Q: How can a nanobody grip a site where acidic, polar loops run beside helices bearing both greasy side chains and arginines? It has to cover hydrophobic surface while finding partners for charges of both signs. The target is the heat-responsive suppressor HrsA from Vibrio.

Target sequence: MLSKLFKGLIGGESLPIFNSTHVLMDDSSKTRDEALQFIANELFNRNYISNPDKFLEDLIARESTDSTGFKDGIATPHAKSKQVKNASIWVVRFSNPIPWETMDNSDVQTVIALSIPNKGSENVMKSLIAISRANMKAEFRDILKNAESDTVATEIDRVLGGVI

Starting nanobody: EVQLQASGGGLVQAGGSLRLSCAASRSLEGIGTTGWYRQAPGKQRELVASIRSSGKTDYPDSVKGRFAISRDNAENTVYLQMNSLKPEDTAVYYCNTRNIADLEFWGQGTQVTVSS

Predicted structure:
Amino acid sequence: MLSKLFKGLIGGESLPIFNSTHVLMDDSSKTRDEALQFIANELFNRNYISNPDKFLEDLIARESTDSTGFKDGIATPHAKSKQVKNASIWVVRFSNPIPWETMDNSDVQTVIALSIPNKGSENVMKSLIAISRANMKAEFRDILKNAESDTVATEIDRVLGGVI
Amino acid sequence: EVQLQASGGGLVQAGGSLRLSCAASRSLEGIGTTGWYRQAPGKQRELVASIRSSGKTDYPDSVKGRFAISRDNAENTVYLQMNSLKPEDTAVYYCNTRNIADLEFWGQGTQVTVSS
């Protein structure tokens, strides 16, 4: 009850692309598709997408064209989808390492996920590229995996500052 | 913005081999799928090999078993090993990369000519 009210107040007034409340923990997912379901459900509950099942389908379809699994326990799941009402970026950490097609055969420990609207998405696509570049640096990956949420928000702002 | 430089084309006898190189201006670890395409005169460009960021490869039946794509992340280079070349393999060969945001970048072509 209280979490729904809080979510409604945040979603009804302003939907930021990223802030420290977008750093989440997933304690139950054990597979890639469960992790993607968690992302879709969270984005729906926070009013970023209109249909979690349809957005999940879009996330899975995107993974099937070329996996978003990277290295060092990182993946960047994302989808450009008509379900996306507002662009957003999320950092999700998993209590259970997630099997995922990656460049180094590591299980995914943390994702940085993006919801991308079909229209007006140029800045969000640039953000995806900037994040992909930042993921090349071990210190950025360590921040995503281990840093406090305010530190993550500061680092994401720094990475995105040249895009927006 | 990735700049790609394709090289290694040339004239070779049927049954011979060539190795093409596609050097990238940025690390390939952050680049999604890289592929080799070819275009013969009067024909449409066609995919001949691809390699995903995970290292998984794919080939059309026309070259399967004869061509092999590989990636060297330390050199930021993708290779196409072409064996058992046939006159019908004569074409301009292009490399392409598609980044995580589905933006495509193309190298300039390199001519491969296979004489009978």
């Amino acid at each position: 009850m209280l979490s729904k009210l809080f979510k409604g107040l945040i979603g009804g007034e302003s939907l930021p692309i990223f802030n420290s409340t977008h750093v989440l923990m997933d304690d139950s997912s054990k597979t890639r598709d469960e992790a993607l379901q968690f992302i879709a459900n969270e984005l729906f509950n926070r009013n970023y997408i209109s249909n979690p099942d349809k957005f999940l389908e879009d996330l899975i379809a995107r993974e099937s064209t070329d996996s978003t699994g990277f290295k060092d326990g990182i993946a960047t799941p994302h989808a450009k989808s008509k379900q996306v009402k507002n662009a957003s970026i999320w950092v999700v950490r998993f209590s259970n390492p997630i099997p995922w097609e990656t460049m180094d055969n590591s299980d995914v420990q943390t994702v940085i996920a993006l919801s991308i609207p079909n229209k007006g998405s140029e800045n969000v696509m640039k953000s995806l590229i900037a994040i992909s570049r930042a993921n090349m640096k071990a210190e950025f990956r360590d921040i995503l995996k281990n840093a406090e949420s305010d530190t993550v928000a500061t680092e994401i702002d720094r990475v995105l500052g040249g895009v927006i | 913005e990735v700049q790609l430089q394709a090289s290694g084309g040339g004239l070779v006898q049927a049954g011979g081999s060539l190795r093409l190189s596609c050097a990238a201006s940025r690390s390939l670890e952050g680049i999604g799928t890289t592929g080799w395409y070819r275009q013969a005169p009067g024909k449409q460009r066609e995919l001949v090999a691809s390699i995903r960021s995970s290292g998984k490869t794919d080939y059309p039946d026309s070259v399967k078993g004869r061509f092999a794509i590989s990636r060297d992340n330390a050199e930021n280079t993708v290779y196409l090993q072409m064996n058992s070349l046939k006159p019908e393999d004569t074409a301009v060969y292009y490399c392409n990369t598609r980044n995580i945001a589905d933006l495509e970048f193309w190298g300039q072509g390199t001519q491969v000519t296979v004489s009978s």

A: All structures and outcomes here are computed, and experiments might disagree. Numbering is sequential along each chain, with no antibody scheme. At the start, the binder's CDR1 and CDR2 meet target loop residues, including Asp66, Lys71 and Glu101, while CDR3 lies against target His78, Leu128 and Ile129.

Q: What does p.Ser53Lys do in the binder's CDR2?

A: It is predicted to be neutral. Serine only grazes the target, whereas lysine hydrogen-bonds to the target's Ser67 backbone and rests against Met103. Binder Lys56 loses its salt bridge to target Glu101, which may cancel the gain. The starting design stays.

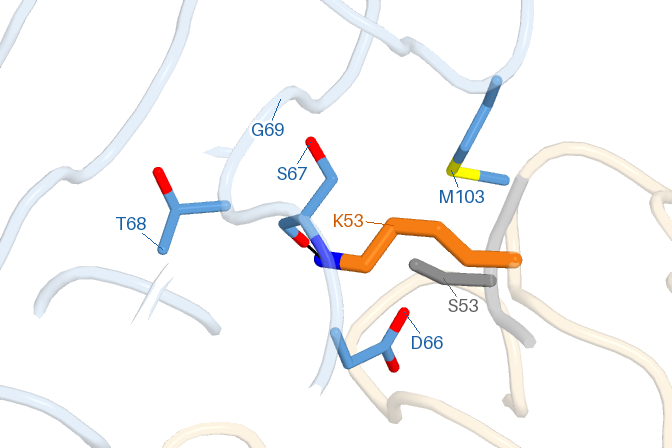
Binder p.Ser53Lys near target Ser67 and Met103, with the old side chain gray, the new one orange and target residues blue. Dashes in these pictures mark polar contacts in a single prediction; the text goes by what most predictions agree on, which may be fewer bonds.

Q: And p.Ser54Tyr + p.Lys56Arg, in the same loop?

A: The pair ranks worse and is dropped. Both original residues engage target Glu101, serine by a hydrogen bond and lysine by a salt bridge. Tyrosine merely leans on Ser67 and Glu101, and arginine finds no lasting partner. Losing both polar links plausibly costs more than the ring adds.

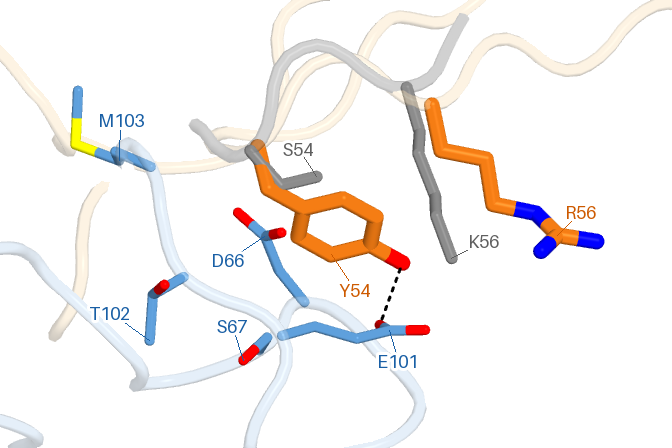
Binder p.Ser54Tyr + p.Lys56Arg beside target Ser67 and Glu101.

Q: What about p.Ser54Leu + p.Ala101Asn?

A: This comes out far behind in the prediction, with no reliable binding arrangement. Leucine cannot make serine's hydrogen bond to target Glu101, and asparagine puts a polar amide where the binder's alanine meets target Ile129. Either could be responsible.

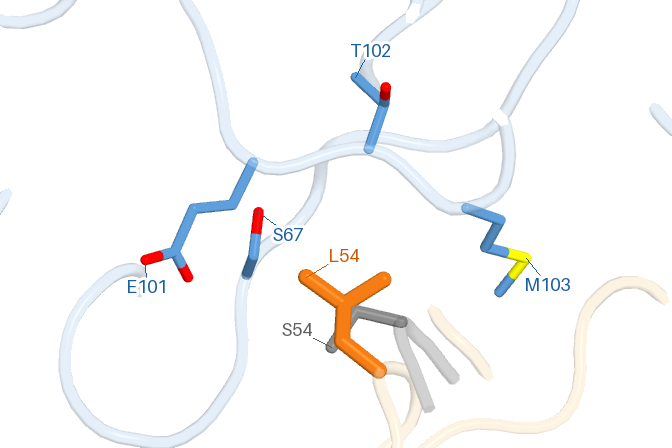
Binder p.Ser54Leu near target Glu101 and Thr102.

Q: How does p.Ile100Leu fare in CDR3?

A: It is predicted to be strongly deleterious, and the complex becomes uncertain. Binder Ile100 nestles against target His78 and Leu128 while its backbone hydrogen-bonds to Arg62 and His78. Leucine is the same size but branches farther from the backbone, so shape appears to matter here beyond hydrophobicity.

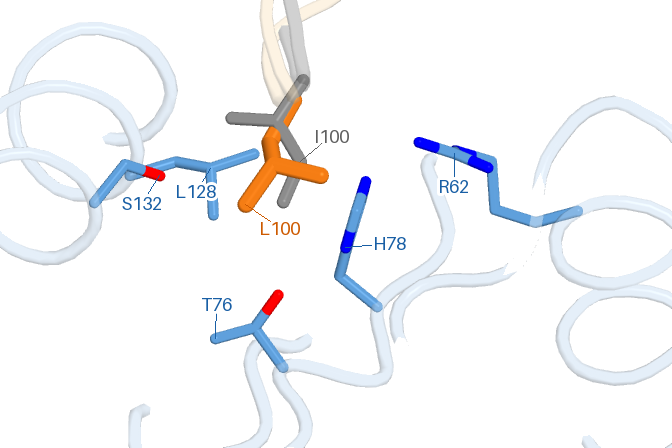
Binder p.Ile100Leu among target Arg62, His78 and Leu128.

Q: What follows from p.Arg52His in CDR2?

A: The variant is predicted to bind more weakly. Histidine still touches target Asp66, as arginine does, but CDR1 contacts change. Binder Ile31 gains target Thr68 and Phe70, while binder Glu29 loses Lys71 and Met103, and binder Thr33 loses its backbone bond to Asp66. Arginine may help hold the wider arrangement, and it is retained.

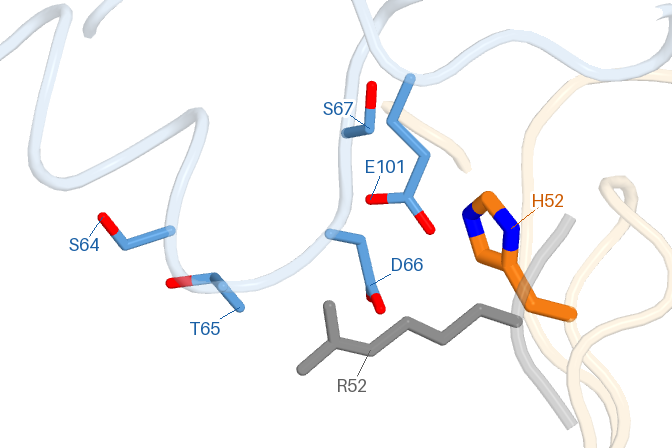
Binder p.Arg52His beside target Thr65 and Asp66.

Q: What happens with the CDR1 charge reversal p.Arg26Asp?

A: The ranking is essentially unchanged. A like-charge encounter with target Arg133 becomes a salt bridge, but binder Glu29 loses contact with target Met136. That loss may offset the gain, or the ion pair may simply be worth little. Arg26 stays.

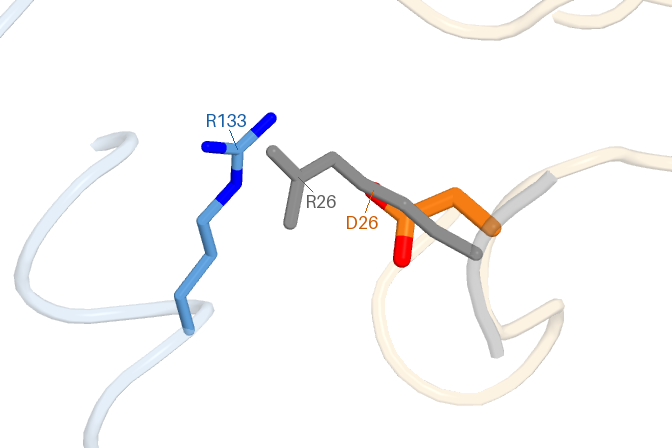
Binder p.Arg26Asp beside target Arg133.

Q: And p.Arg26Glu + p.Gly30Phe + p.Ala101Leu?

A: The combination ranks worse. Glutamate pairs with target Arg133, phenylalanine covers Ser132, Arg133 and Met136, and leucine meets Leu128 instead of Ile129. However, binder Thr33 loses its backbone bond to target Asp66, Ser54 its bond to Glu101, and Glu29 its contact with Met136. The added bulk may displace existing interactions, and the starting design still leads.

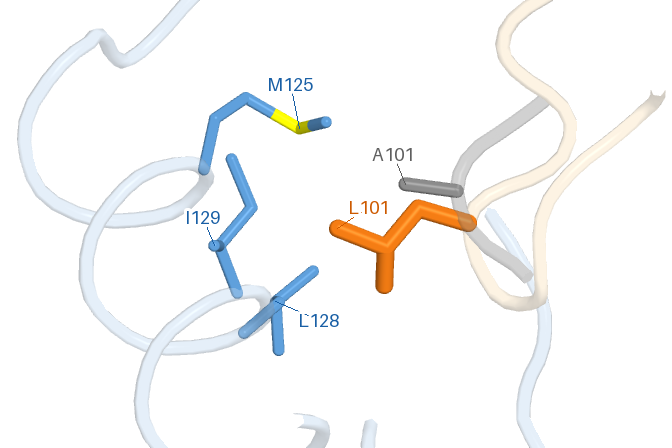
Binder p.Ala101Leu near target Met125, Leu128 and Ile129.

Q: What does p.Gly30Glu + p.Thr33Arg + p.Ser53Asn give?

A: It comes out ahead in the prediction and becomes the best design so far. Where glycine offers almost nothing, Glu30 forms a salt bridge with target Arg133 and lies against Met136. Arg33 keeps the backbone bond to target Asp66 and trades threonine's other bond there for one to the Thr65 backbone. Asn53 settles against target Met103. The new charges suit their surroundings, though no single substitution can be credited.

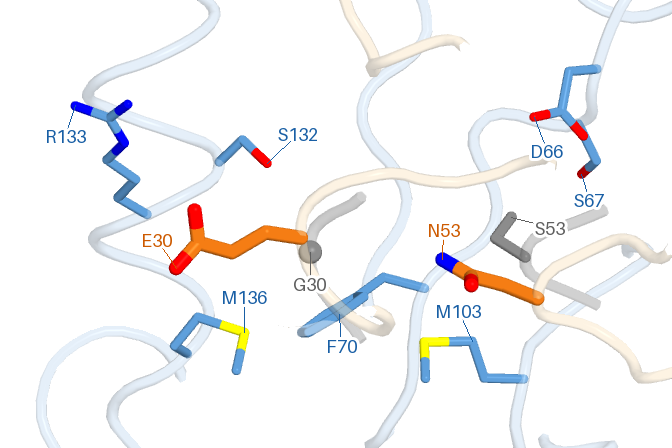
Binder p.Gly30Glu + p.Ser53Asn with target Met103, Arg133 and Met136.

Q: On that design, what about p.Glu29Val + p.Ser54Lys?

A: Predicted binding is much weaker, and no dependable complex emerges. Valine cannot keep Glu29's salt bridge to target Lys71. Lysine might seem suited to target Glu101, but it is far longer than the serine bonded there. Their effects cannot be separated.

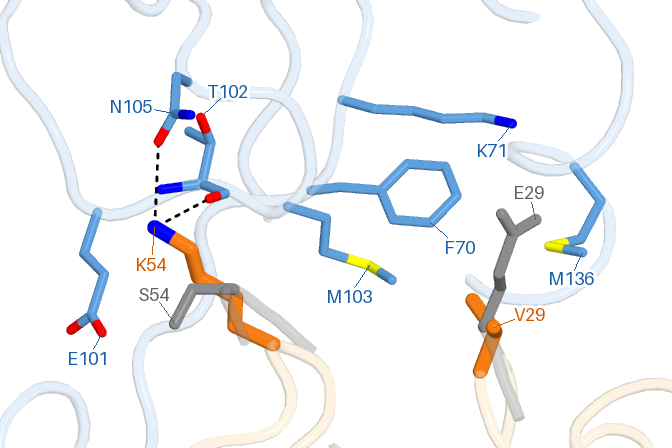
Binder p.Glu29Val + p.Ser54Lys near target Lys71, Glu101 and Met103.

Q: How about p.Arg26Phe + p.Ile100Ala?

A: It ranks far worse, with the nanobody's placement unresolved. Phenylalanine removes a like charge near target Arg133, but alanine is too short to fill isoleucine's space against Thr68, His78 and Leu128. Given the leucine result, position 100 is the likelier cause.

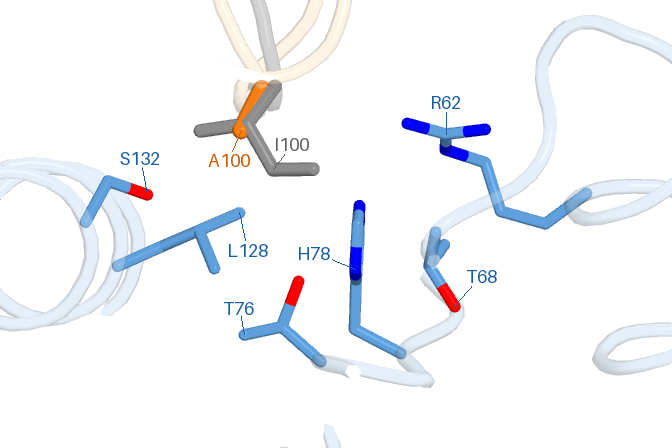
Binder p.Ile100Ala near target Thr68, His78 and Leu128.

Q: What is the effect of p.Ser27Thr + p.Glu29Asp in CDR1?

A: It is predicted to be deleterious. Residue 27 only brushes target Met136 either way. Asp29 still touches target Met103 and Met136 but lacks the salt bridge to Lys71, suggesting that the charge needs glutamate's extra reach.

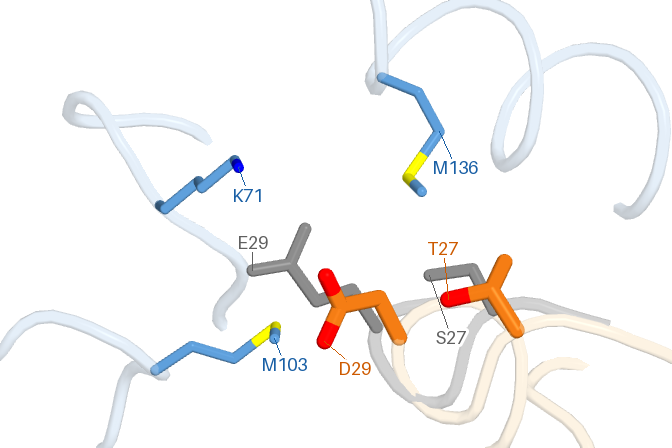
Binder p.Ser27Thr + p.Glu29Asp with target Lys71, Met103 and Met136.

Q: And p.Glu29Asp + p.Asp102His + p.Leu103Phe?

A: This falls far behind in the prediction and yields no trustworthy pose. Besides shortening the partner of target Lys71, it puts rings at CDR3 positions that only skim target Arg62, Thr65 and Ile129. Those faint contacts do not explain the size of the drop.

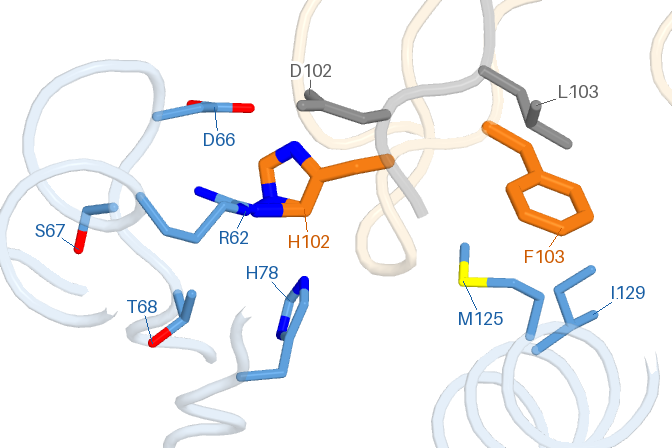
Binder p.Asp102His + p.Leu103Phe near target Arg62 and Ile129.

Q: What comes of p.Arg33Phe + p.Ile100Glu + p.Ala101His?

A: The set is predicted to be strongly deleterious, leaving the binding mode in doubt. Phenylalanine lacks arginine's hydrogen-bonding groups, glutamate brings charge to the spot beside target Leu128, and histidine enlarges the residue facing Ile129. Any of these could disrupt the fit.

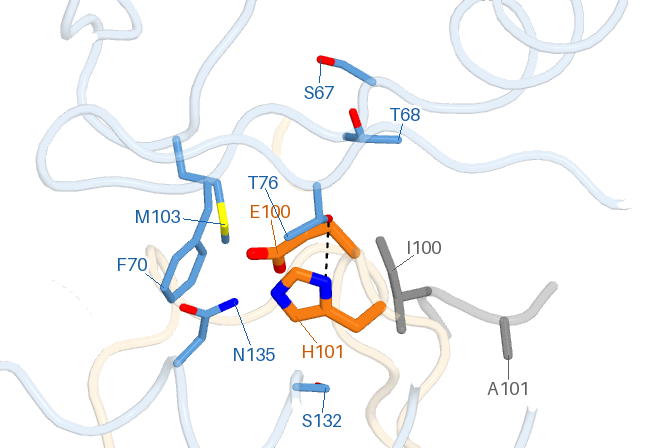
Binder p.Ile100Glu + p.Ala101His with target Thr68, Phe70 and Ser132.

Q: How does p.Gly32Ala + p.Arg33Ser + p.Asp102Pro compare?

A: It ranks much worse, and the model cannot place it with confidence. Serine probably cannot reach the target's Thr65 backbone as arginine does, and proline may constrain CDR3 close to Ile100. Gly32 has little contact to lose, and alanine's own effect is unknown.

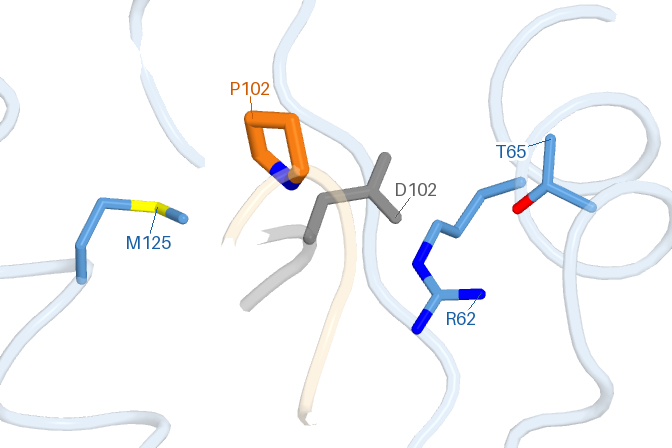
Binder p.Asp102Pro, laid onto the earlier design's pose, near target Arg62, Thr65 and Met125.

Q: What about p.Glu29Leu + p.Asn99Ile + p.Ala101Thr?

A: This variant is predicted to bind far more weakly, with no convincing interface. Leucine removes the charge that pairs with target Lys71, while branched side chains on both sides of binder Ile100 may crowd target Ile129. The best design so far remains the one with Glu30, Arg33 and Asn53.

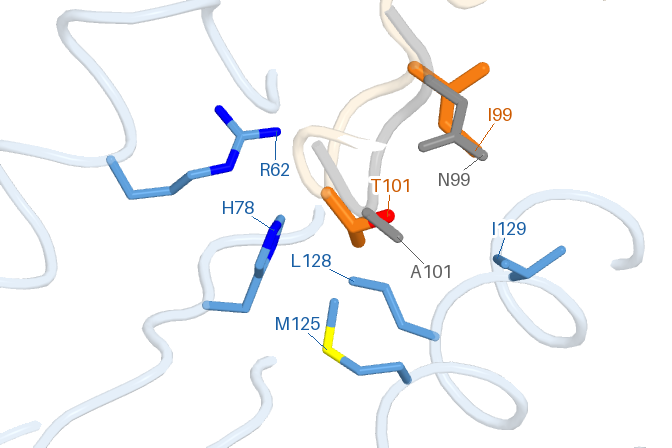
Binder p.Asn99Ile + p.Ala101Thr, laid onto the earlier design's pose, near target Leu128 and Ile129.

Q: What does p.Gly32Gln do in CDR1?

A: It is predicted to be beneficial and is carried forward. Glycine scarcely meets target Asp66, whereas glutamine lies along it and hydrogen-bonds to the Ser67 backbone. Binder Arg33 and Arg52 now form salt bridges with Asp66, and Ile100 gains target Ile129, although Arg33 lets go of Thr65. This substitution alone accounts for the gain, perhaps by seating the binder better against the acidic loop.

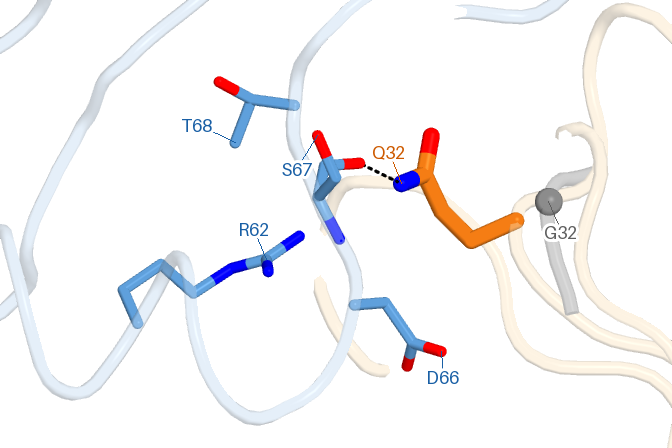
Binder p.Gly32Gln beside target Arg62, Asp66 and Ser67.

Q: And p.Ile31Phe + p.Ser54Thr on top of that?

A: The pair ranks better and is kept. Residue 31 has no consistent target contact before or after. Thr54 gives up serine's hydrogen bond to target Glu101 but fits against Glu101 and Thr102, so that bond appears dispensable. Binder Gln32 gains a bond to target Arg62, Arg33 regains Thr65, and Asp102 no longer sits near the like charge of Asp66, while Glu30 loses Met136. The benefit may be partly indirect and cannot be assigned to either substitution.

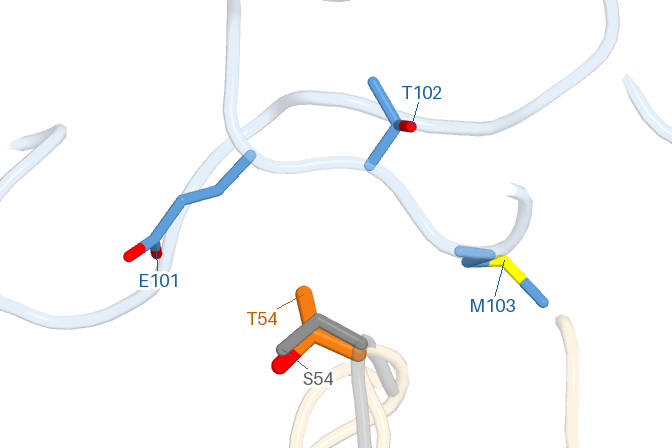
Binder p.Ser54Thr beside target Glu101, Thr102 and Met103.

Q: Which design is best overall?

A: The one carrying p.Gly30Glu + p.Ile31Phe + p.Gly32Gln + p.Thr33Arg + p.Ser53Asn + p.Ser54Thr. It ranks far better than the start, and its interface is predicted with confidence.

Final nanobody: EVQLQASGGGLVQAGGSLRLSCAASRSLEEFQRTGWYRQAPGKQRELVASIRNTGKTDYPDSVKGRFAISRDNAENTVYLQMNSLKPEDTAVYYCNTRNIADLEFWGQGTQVTVSS

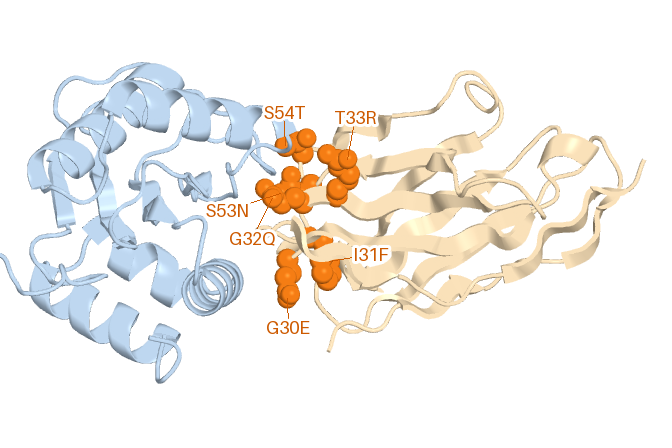
The whole final complex, with the target pale blue, the binder pale orange and side chains that differ from the start as orange spheres.

Q: What does this target want from a binder?

A: The predictions favor isoleucine at binder position 100, against target His78 and Leu128, with a small alanine next door facing Ile129. Around target Asp66, they favor arginines at binder positions 33 and 52, plus Gln32 bonding to target Arg62 and the Ser67 backbone. Glutamates at binder positions 29 and 30 answer target Lys71 and Arg133, while the modest Asn53 and Thr54 fit the loop from Glu101 to Met103.

They disfavor reshaping Ile100, even to leucine, and replacing Arg52 with histidine. Variants that shorten or neutralize Glu29, enlarge Ala101 or put a large residue at position 54 also fall behind, though always alongside other substitutions. An added contact is not enough in itself: the salt bridge from position 26 brings no predicted gain, and new interactions seem to help most when the main existing ones survive.